# Designing a minibinder against a BlaI/MecI/CopY family regulator

The target is a BlaI/MecI/CopY family transcriptional regulator from Anaerobutyricum, or possibly one domain of it.

Target sequence: MTNIAKSGKINTNNLGEDNIMKQNLRLTRSEKEIMDKFWEKEEGFTCSEIVDASPDRSWRKSSAHLLINALLKKGFLEVSGFKKSAKNYARVFKAKFSYTDYAIKIIMAGSTDDNIRKLIYKLINEATLEELEEMKMIVE

Its site joins a helical patch (C47, H65, I68, N69, L72) to two strands and their connecting loop, spanning V79 to F93. That stretch offers aromatic rings (F82, Y89, F93) and positive charges (K83, K84, K87, R91).

The starting minibinder has 81 residues: NPPYGEQPLTPELIAEMRQFYKERGIVMEVDEENGDINLYIYAESGGRRVAMYVKDDMSSEEFEKLYAEFLAQLAELRAQQ

The two are predicted to dock like this:
Amino acid sequence: MTNIAKSGKINTNNLGEDNIMKQNLRLTRSEKEIMDKFWEKEEGFTCSEIVDASPDRSWRKSSAHLLINALLKKGFLEVSGFKKSAKNYARVFKAKFSYTDYAIKIIMAGSTDDNIRKLIYKLINEATLEELEEMKMIVE
Amino acid sequence: NPPYGEQPLTPELIAEMRQFYKERGIVMEVDEENGDINLYIYAESGGRRVAMYVKDDMSSEEFEKLYAEFLAQLAELRAQQ
Repeated sequence: MTNIAKSGKINTNNLGEDNIMKQNLRLTRSEKEIMDKFWEKEEGFTCSEIVDASPDRSWRKSSAHLLINALLKKGFLEVSGFKKSAKNYARVFKAKFSYTDYAIKIIMAGSTDDNIRKLIYKLINEATLEELEEMKMIVE
Repeated sequence: NPPYGEQPLTPELIAEMRQFYKERGIVMEVDEENGDINLYIYAESGGRRVAMYVKDDMSSEEFEKLYAEFLAQLAELRAQQ
């Protein structure tokens, strides 16, 4: 099922369409640890799978469902499918936007207009030609 | 709110799953004899139907192969129209 999900959407538009999440960019330590796992694996995780993938977790196993619920409410996660296990089914979750989408939101929210301009110029100066062409298309 | 662990197919979960798959163009049928689900996509032409069954663990490569076969069958059906 995860392989038949729509895979053609360009993530460049997420920044302009997430107004309901604009003020909810904060992640607690535990939430960040979980999101890092989701950002590493695009196929996603069930609740039990994220626990198994987090052997060094700072959070209690029993809190996994509460943390996932919080991330769903904050718009960081979404249900991406369902997985059968014996006689039962579990929801599969995925990150709703990429790490880079998140990083840009953080940078934009925490910077003055002047600092943002300086950052953009610096990124342009370090970009490859291919990256510059992609950036040019996004701006338009 | 309910925990996000494993649960049996309740009427509430079935409704959630049907809506989820419907939004993605996938028809879900409950296999009442076994308590399982069946997922498929289909297209119709001239009152006839071509369908492709899907699995939740299908690889992208496997999906693309089956989808190409589905499209070929659909094209043949349309040519008979």

Each mutant is made from the best design so far, the incumbent. All structures and outcomes here are computed predictions, and none has been confirmed by experiment. Below, target residues are marked as such; all others belong to the binder.

## 1. P2N, D57R

Problem: Neither loop residue, P2 or D57, has a steady target contact. Can P2N and D57R matter?

Solution: The mutant scores above the start and becomes the incumbent. N2 meets target H65. R57 reaches target E43 and G44 and forms a salt bridge with target E49, despite nearby lysines. Either new attachment may contribute.

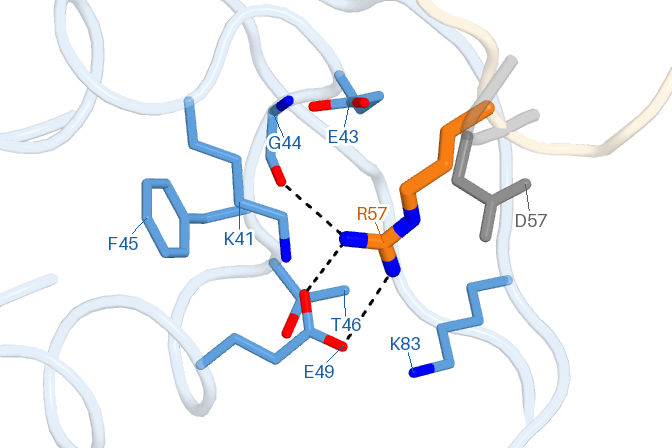
D57R near target E43, G44 and E49, with the old side chain gray, the new one orange and target residues blue. These views use one predicted model apiece and draw its polar contacts as dashes; the text counts only contacts that most of the models share.

## 2. L9N, E16L, D36F, R57E

Problem: L9 rests against target Y89, while E16, D36 and R57 form salt bridges with target R91, K84 and E49, respectively. What follows from L9N, E16L, D36F and R57E?

Solution: The modelled interaction gets far weaker. No reliable pose emerges, though giving up complementary charges and a hydrophobic contact together is a plausible cause.

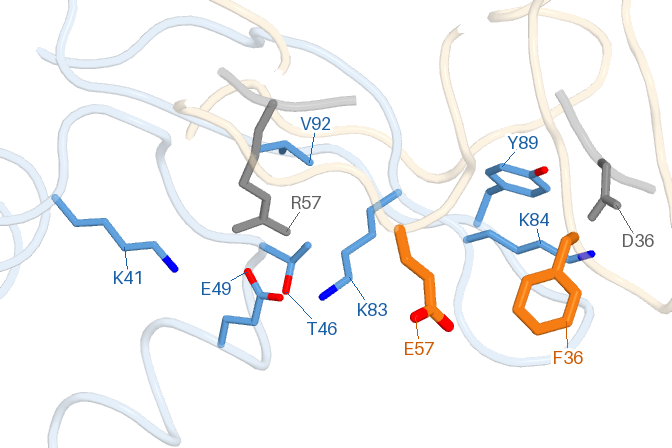
R57E and D36F, laid onto the incumbent's pose near target E49 and K84.

## 3. P8A, F20Y, D36Y, S59N

Problem: P8 grazes target K87 and N88, F20 covers target V79 to F82, D36 pairs with target K84, and S59 meets target E43. How do P8A, F20Y, D36Y and S59N fare?

Solution: They score below the incumbent. A8 hydrogen-bonds to target N88, and Y20 to the backbone of target S80 and G81, but Y36 loses the salt bridge and N59 disengages. The new bonds apparently fail to compensate.

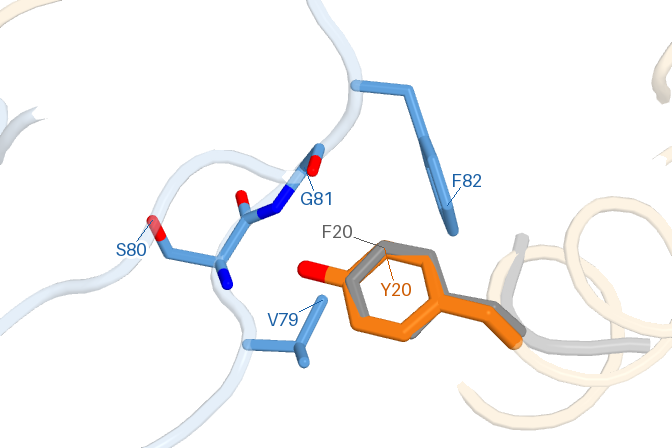
F20Y beside target V79 to F82.

## 4. N2M, E6Q

Problem: In the opening loop, N2 touches target H65, while E6 hydrogen-bonds to target S85 and contacts target N88. What do N2M and E6Q do?

Solution: The modelled interaction weakens. The pose shifts, M2 has no steady partner, and Q6 keeps only target N88. Contacts also disappear elsewhere, so the cause is unclear.

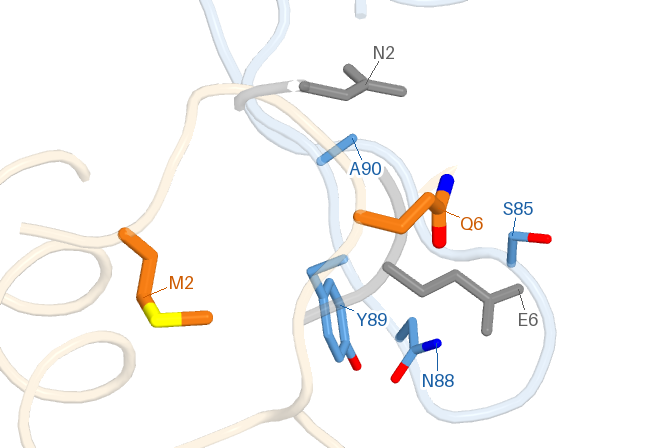
E6Q and N2M, with target S85 and N88.

## 5. Y4D, E6D

Problem: Y4 nestles among target H65, I68, N69, L72, R91 and F93, and E6 bonds to target S85. Do Y4D and E6D suit these surroundings?

Solution: This mutant scores far below the incumbent. D4 retains only a hydrogen bond to target N69 and contact with target F93; D6 touches target N88. A small, charged side chain probably cannot replace a ring in this largely hydrophobic pocket.

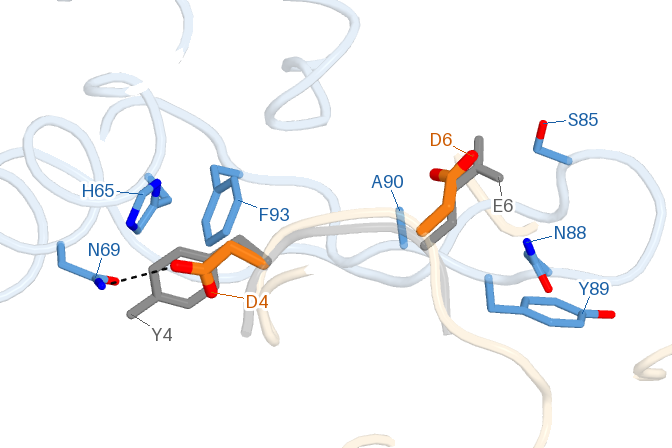
Y4D and E6D, with target N69, N88 and F93.

## 6. Y21P, S60Q

Problem: Y21, in the first helix, lies against target G81 and F82. S60, in the second, hydrogen-bonds to target E42. What happens with Y21P and S60Q?

Solution: The modelled interaction becomes much weaker, with no dependable pose. Proline removes the aromatic ring and may distort the helix, although S60Q cannot be cleared.

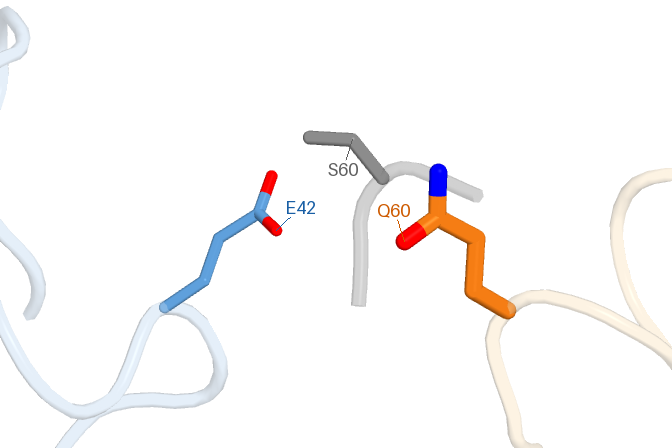
S60Q, laid onto the incumbent's pose near target E42.

## 7. E6P, Q7E, F20W, M58E

Problem: E6 bonds to target S85, Q7 pairs backbones with target Y89, F20 covers target V79 to F82, and M58 brushes target E43. Where do E6P, Q7E, F20W and M58E land?

Solution: They score below the incumbent. E7 gains a salt bridge to target R91, P6 touches target N88, E58 disengages, and W20 covers the same strand. Its bulk may fit poorly, but the contacts do not settle this.

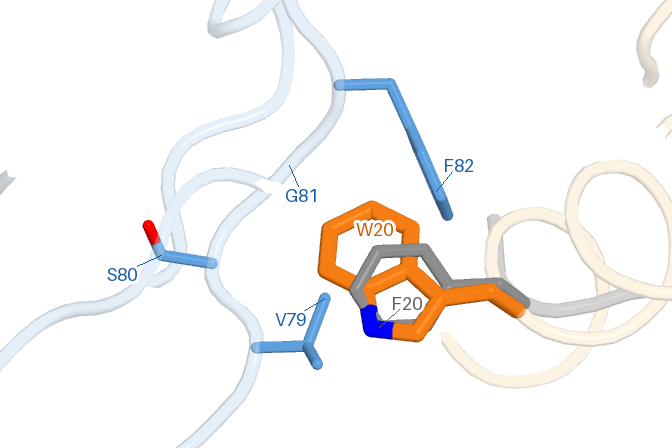
F20W beside target V79 to F82.

## 8. Y4F, E6P, L13F, D31E

Problem: Y4 occupies the pocket and bonds to target N69, E6 bonds to target S85, L13 skims target F82 and Y89, and D31 has no steady partner. What comes of Y4F, E6P, L13F and D31E?

Solution: The modelled interaction gets stronger, and this mutant is the new incumbent. F4 loses the hydrogen bond but adds target C47, P6 rests on target S85, and F13 presses against target F82, Y89 and R91. E31 remains unengaged. The pose shifts, bringing D36 to target K87, L39 to target Y89 and V54 to target K84. Fuller hydrophobic packing probably helps, though no replacement is isolated.

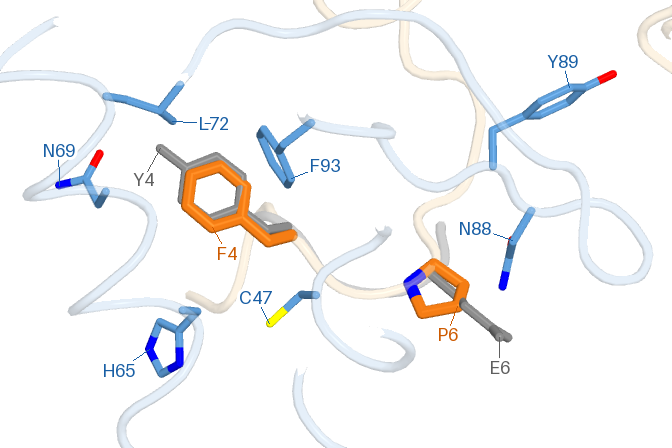
Y4F and E6P, with target C47, N69, N88 and F93.

## 9. N2E, K55T, F63Y, E64Q

Problem: N2 meets target H65 and K55 grazes target K84. In the second helix, F63 contacts target K83 and K84, and E64 target K83. Do N2E, K55T, F63Y and E64Q change things?

Solution: The mutant scores about level, so the incumbent stays. Y63 adds a hydrogen bond to the backbone of target F82, while E2 and Q64 withdraw and T55 stays marginal. Gains and losses may cancel.

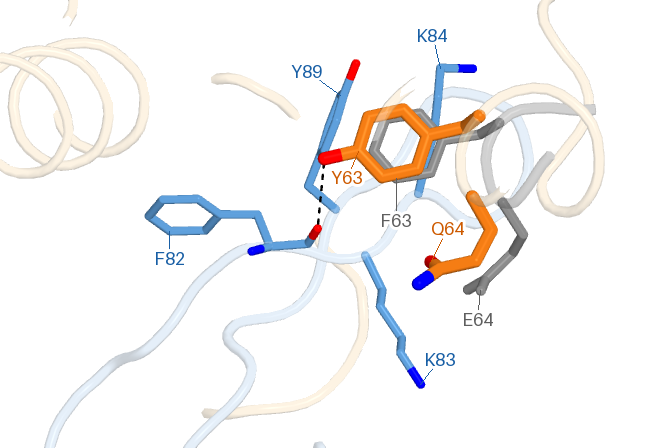
F63Y and E64Q near target F82, K83 and K84.

## 10. F13I, F20Y

Problem: From the first helix, F13 contacts target F82, Y89 and R91, and F20 covers target V79 to F82. How do F13I and F20Y compare?

Solution: The modelled interaction is weaker. I13 only brushes target R91, and Y20 again bonds to the target backbone. Burying its hydroxyl may cost more than those bonds return, though the smaller I13 could contribute.

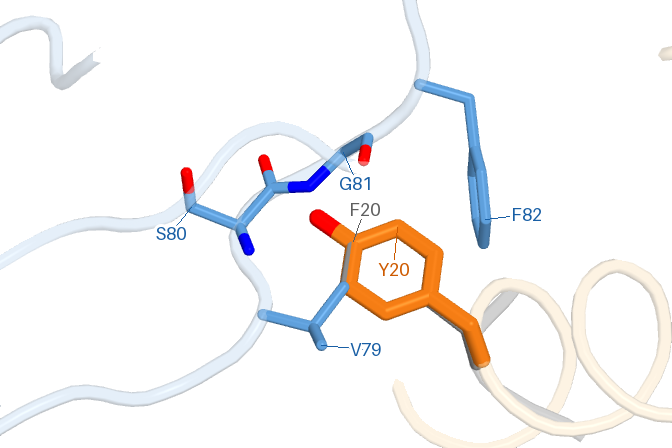
F20Y with target S80, G81 and F82.

## 11. F13R, E16Y, D36N, S60G

Problem: F13 lies against target F82, Y89 and R91. E16 and D36 pair with target R91 and K87, and S60 bonds to target K84. What about F13R, E16Y, D36N and S60G?

Solution: The result scores far below the incumbent. The binder relocates, with R13 near target T128 and Y16 on target E131. Removing acids and adding arginine probably suits the positive site badly.

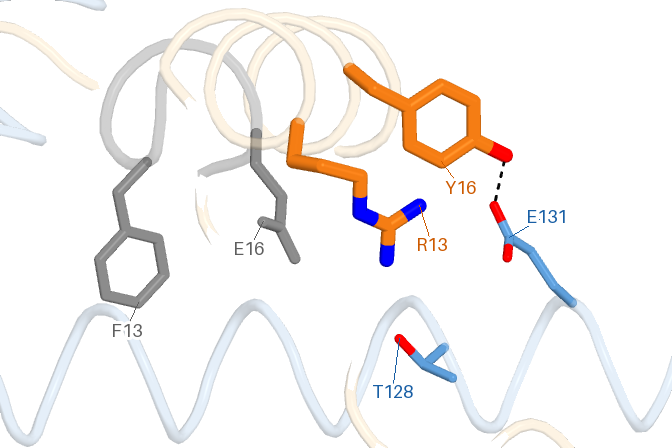
F13R and E16Y, with target T128 and E131.

## 12. K55P, Q80A

Problem: Loop residue K55 skims target K84, and helical Q80 has no steady contact. Will K55P and Q80A register?

Solution: The modelled interaction is essentially unchanged, and neither is kept. P55 and A80 engage as little as their predecessors, likely explaining the tolerance.

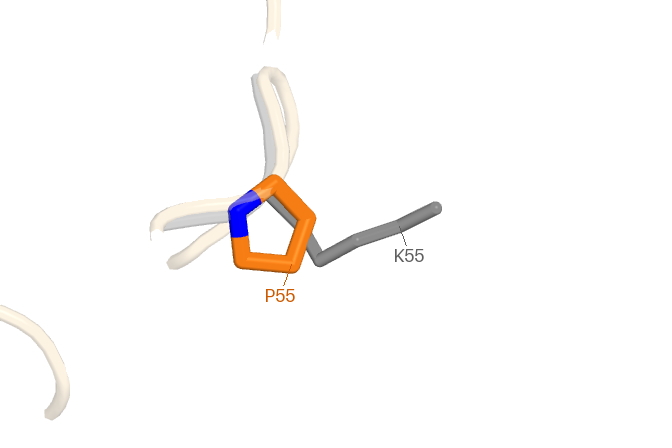
K55P, with no target residue close enough to draw.

## 13. P3E, P6D, R18K, G35D

Problem: The backbone of P3 bonds to target R91, P6 touches target S85, R18 is unengaged, and G35 grazes target K87. What do P3E, P6D, R18K and G35D bring?

Solution: A near tie leaves the incumbent in place. E3 keeps the backbone bond, D35 adds one to target K87, D6 makes glancing contacts, and K18 none. Such backbone bonds presumably depend little on the side chain.

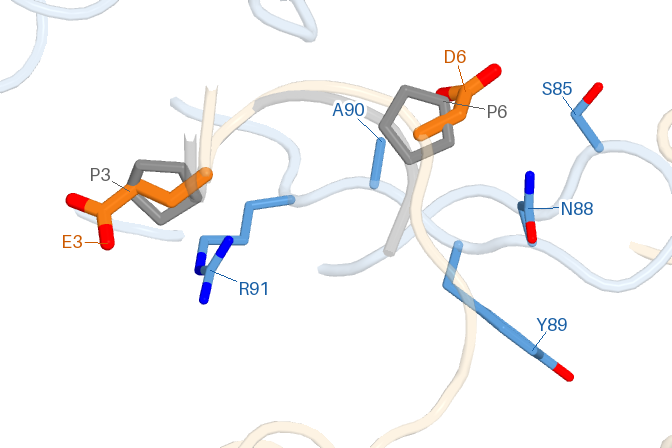
P6D and P3E near target S85 and R91.

## 14. K55P, R57D

Problem: K55 brushes target K84, and R57 now sits near the similarly charged target K87. How does the design respond to K55P and R57D?

Solution: It scores about the same, and the incumbent stands. Both new residues merely graze target K84, suggesting that the charge at 57 matters little in this pose.

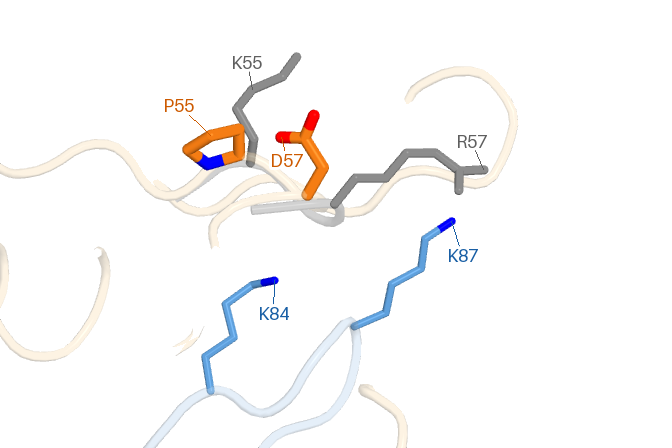
R57D and K55P, with target K84 and K87.

## 15. P6L, Q7F, F13M, Y21L

Problem: P6 touches target S85, Q7 pairs backbones with target Y89, and F13 and Y21 both contact target F82. What results from P6L, Q7F, F13M and Y21L?

Solution: The modelled interaction gets weaker. In a different pose, L6 and M13 lack partners, F7 skims target R117, and L21 meets target L123 and I124. Losing both rings around target F82 may unseat the helix.

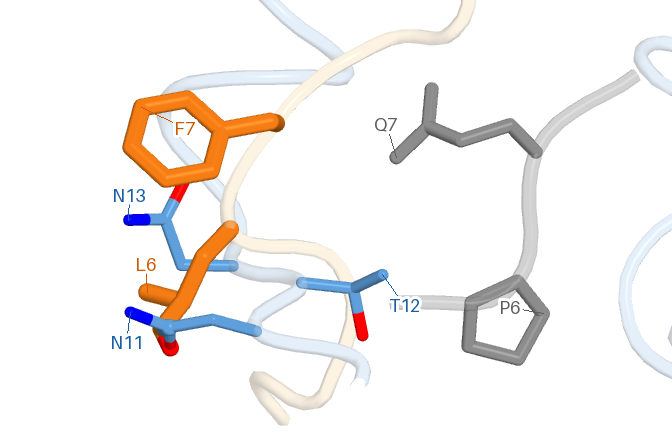
P6L and Q7F, with target N11, T12 and N13.

## 16. G5E, F13L, D56E, R57D

Problem: G5 skims target Y89 and A90, and F13 contacts target F82, Y89 and R91. D56 bonds to target K84 and pairs with target K87, which R57 also approaches. Where do G5E, F13L, D56E and R57D lead?

Solution: They score roughly level and are not kept. E56 preserves the aspartate's interactions, while E5, L13 and D57 touch only lightly. The ring at 13 seems dispensable here.

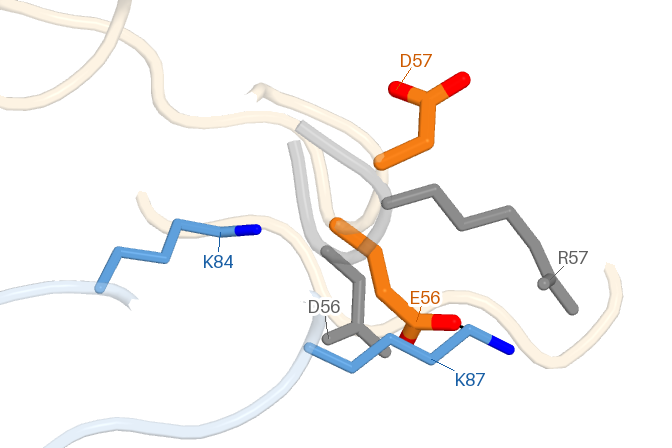
D56E and R57D near target K84 and K87.

## 17. F13L, D56N

Problem: With F13 against target F82, Y89 and R91, and D56 paired with target K87, what do F13L and D56N do?

Solution: The modelled interaction hardly changes, and the incumbent remains. L13 packs loosely. N56 loses the salt bridge but keeps its backbone bond to target K84, so the charge appears optional.

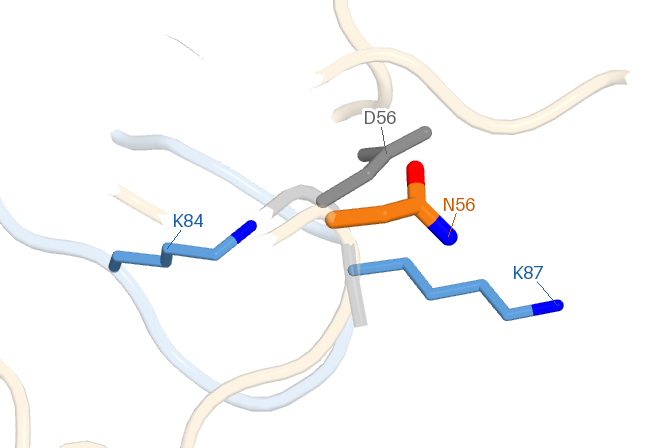
D56N beside target K84 and K87.

## 18. F13M, F20W, K55L, D56T

Problem: F13 and F20 share target F82, K55 grazes target K84, and D56 holds target K84 and K87. How do F13M, F20W, K55L and D56T score?

Solution: Far below the incumbent. The binder moves, placing W20 against target M108, D113 and I116, while the other replacements make faint contacts. Tryptophan may crowd the original strand, or branched threonine may strain the loop.

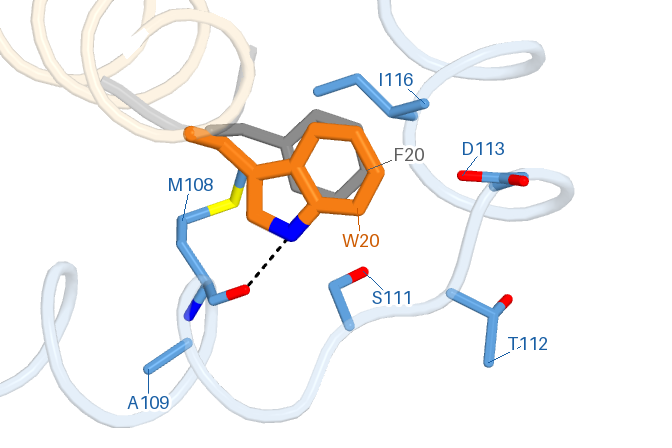
F20W with target M108, D113 and I116.

## 19. V54Y, D56S

Problem: Strand residue V54 leans on target K84, and D56 engages target K84 and K87. What is the effect of V54Y and D56S?

Solution: The modelled interaction weakens sharply. The pose shifts, Y54 meets target I116, and S56 disengages. Tyrosine may be too large beside target K84, though serine could share responsibility.

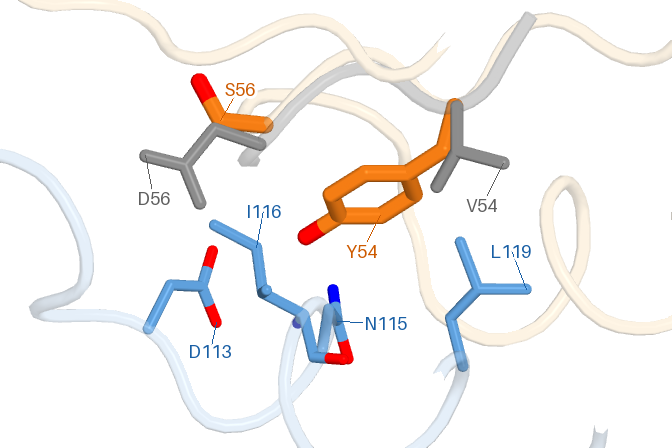
D56S and V54Y, with target N115 and I116.

## What the predictions favor

The best design is mutant 8, which scores far above the start and carries P2N, Y4F, E6P, L13F, D31E and D57R.

Final sequence: NNPFGPQPLTPEFIAEMRQFYKERGIVMEVEEENGDINLYIYAESGGRRVAMYVKDRMSSEEFEKLYAEFLAQLAELRAQQ

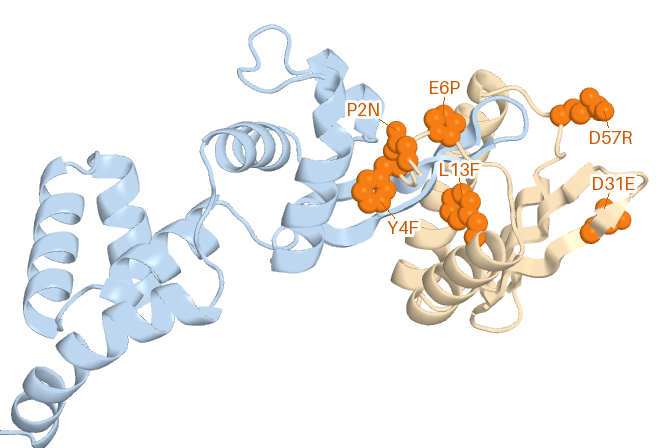
The final complex, with the target pale blue, the binder pale orange and side chains that differ from the start as orange spheres.

Because replacements come in groups, individual preferences are inferences. The predictions favor an aromatic ring at binder position 4 for the pocket around target L72 and F93, and phenylalanine at 20 over target V79 to F82. L9, F13, M17, Y21 and L39 supply a hydrophobic surface for target F82 and Y89, with leucine tolerated at 13.

Around this core, they favor backbone pairing between Q7 and target Y89, an acid at 16 facing target R91, and compact V54 beside target K84. Position 56 accepts aspartate, glutamate or asparagine, each retaining the backbone bond to target K84.

They disfavor mutants with charge at 4 or 13, tyrosine or tryptophan at 20, proline or leucine at 21, bulk at 54, or both acids removed from 16 and 36.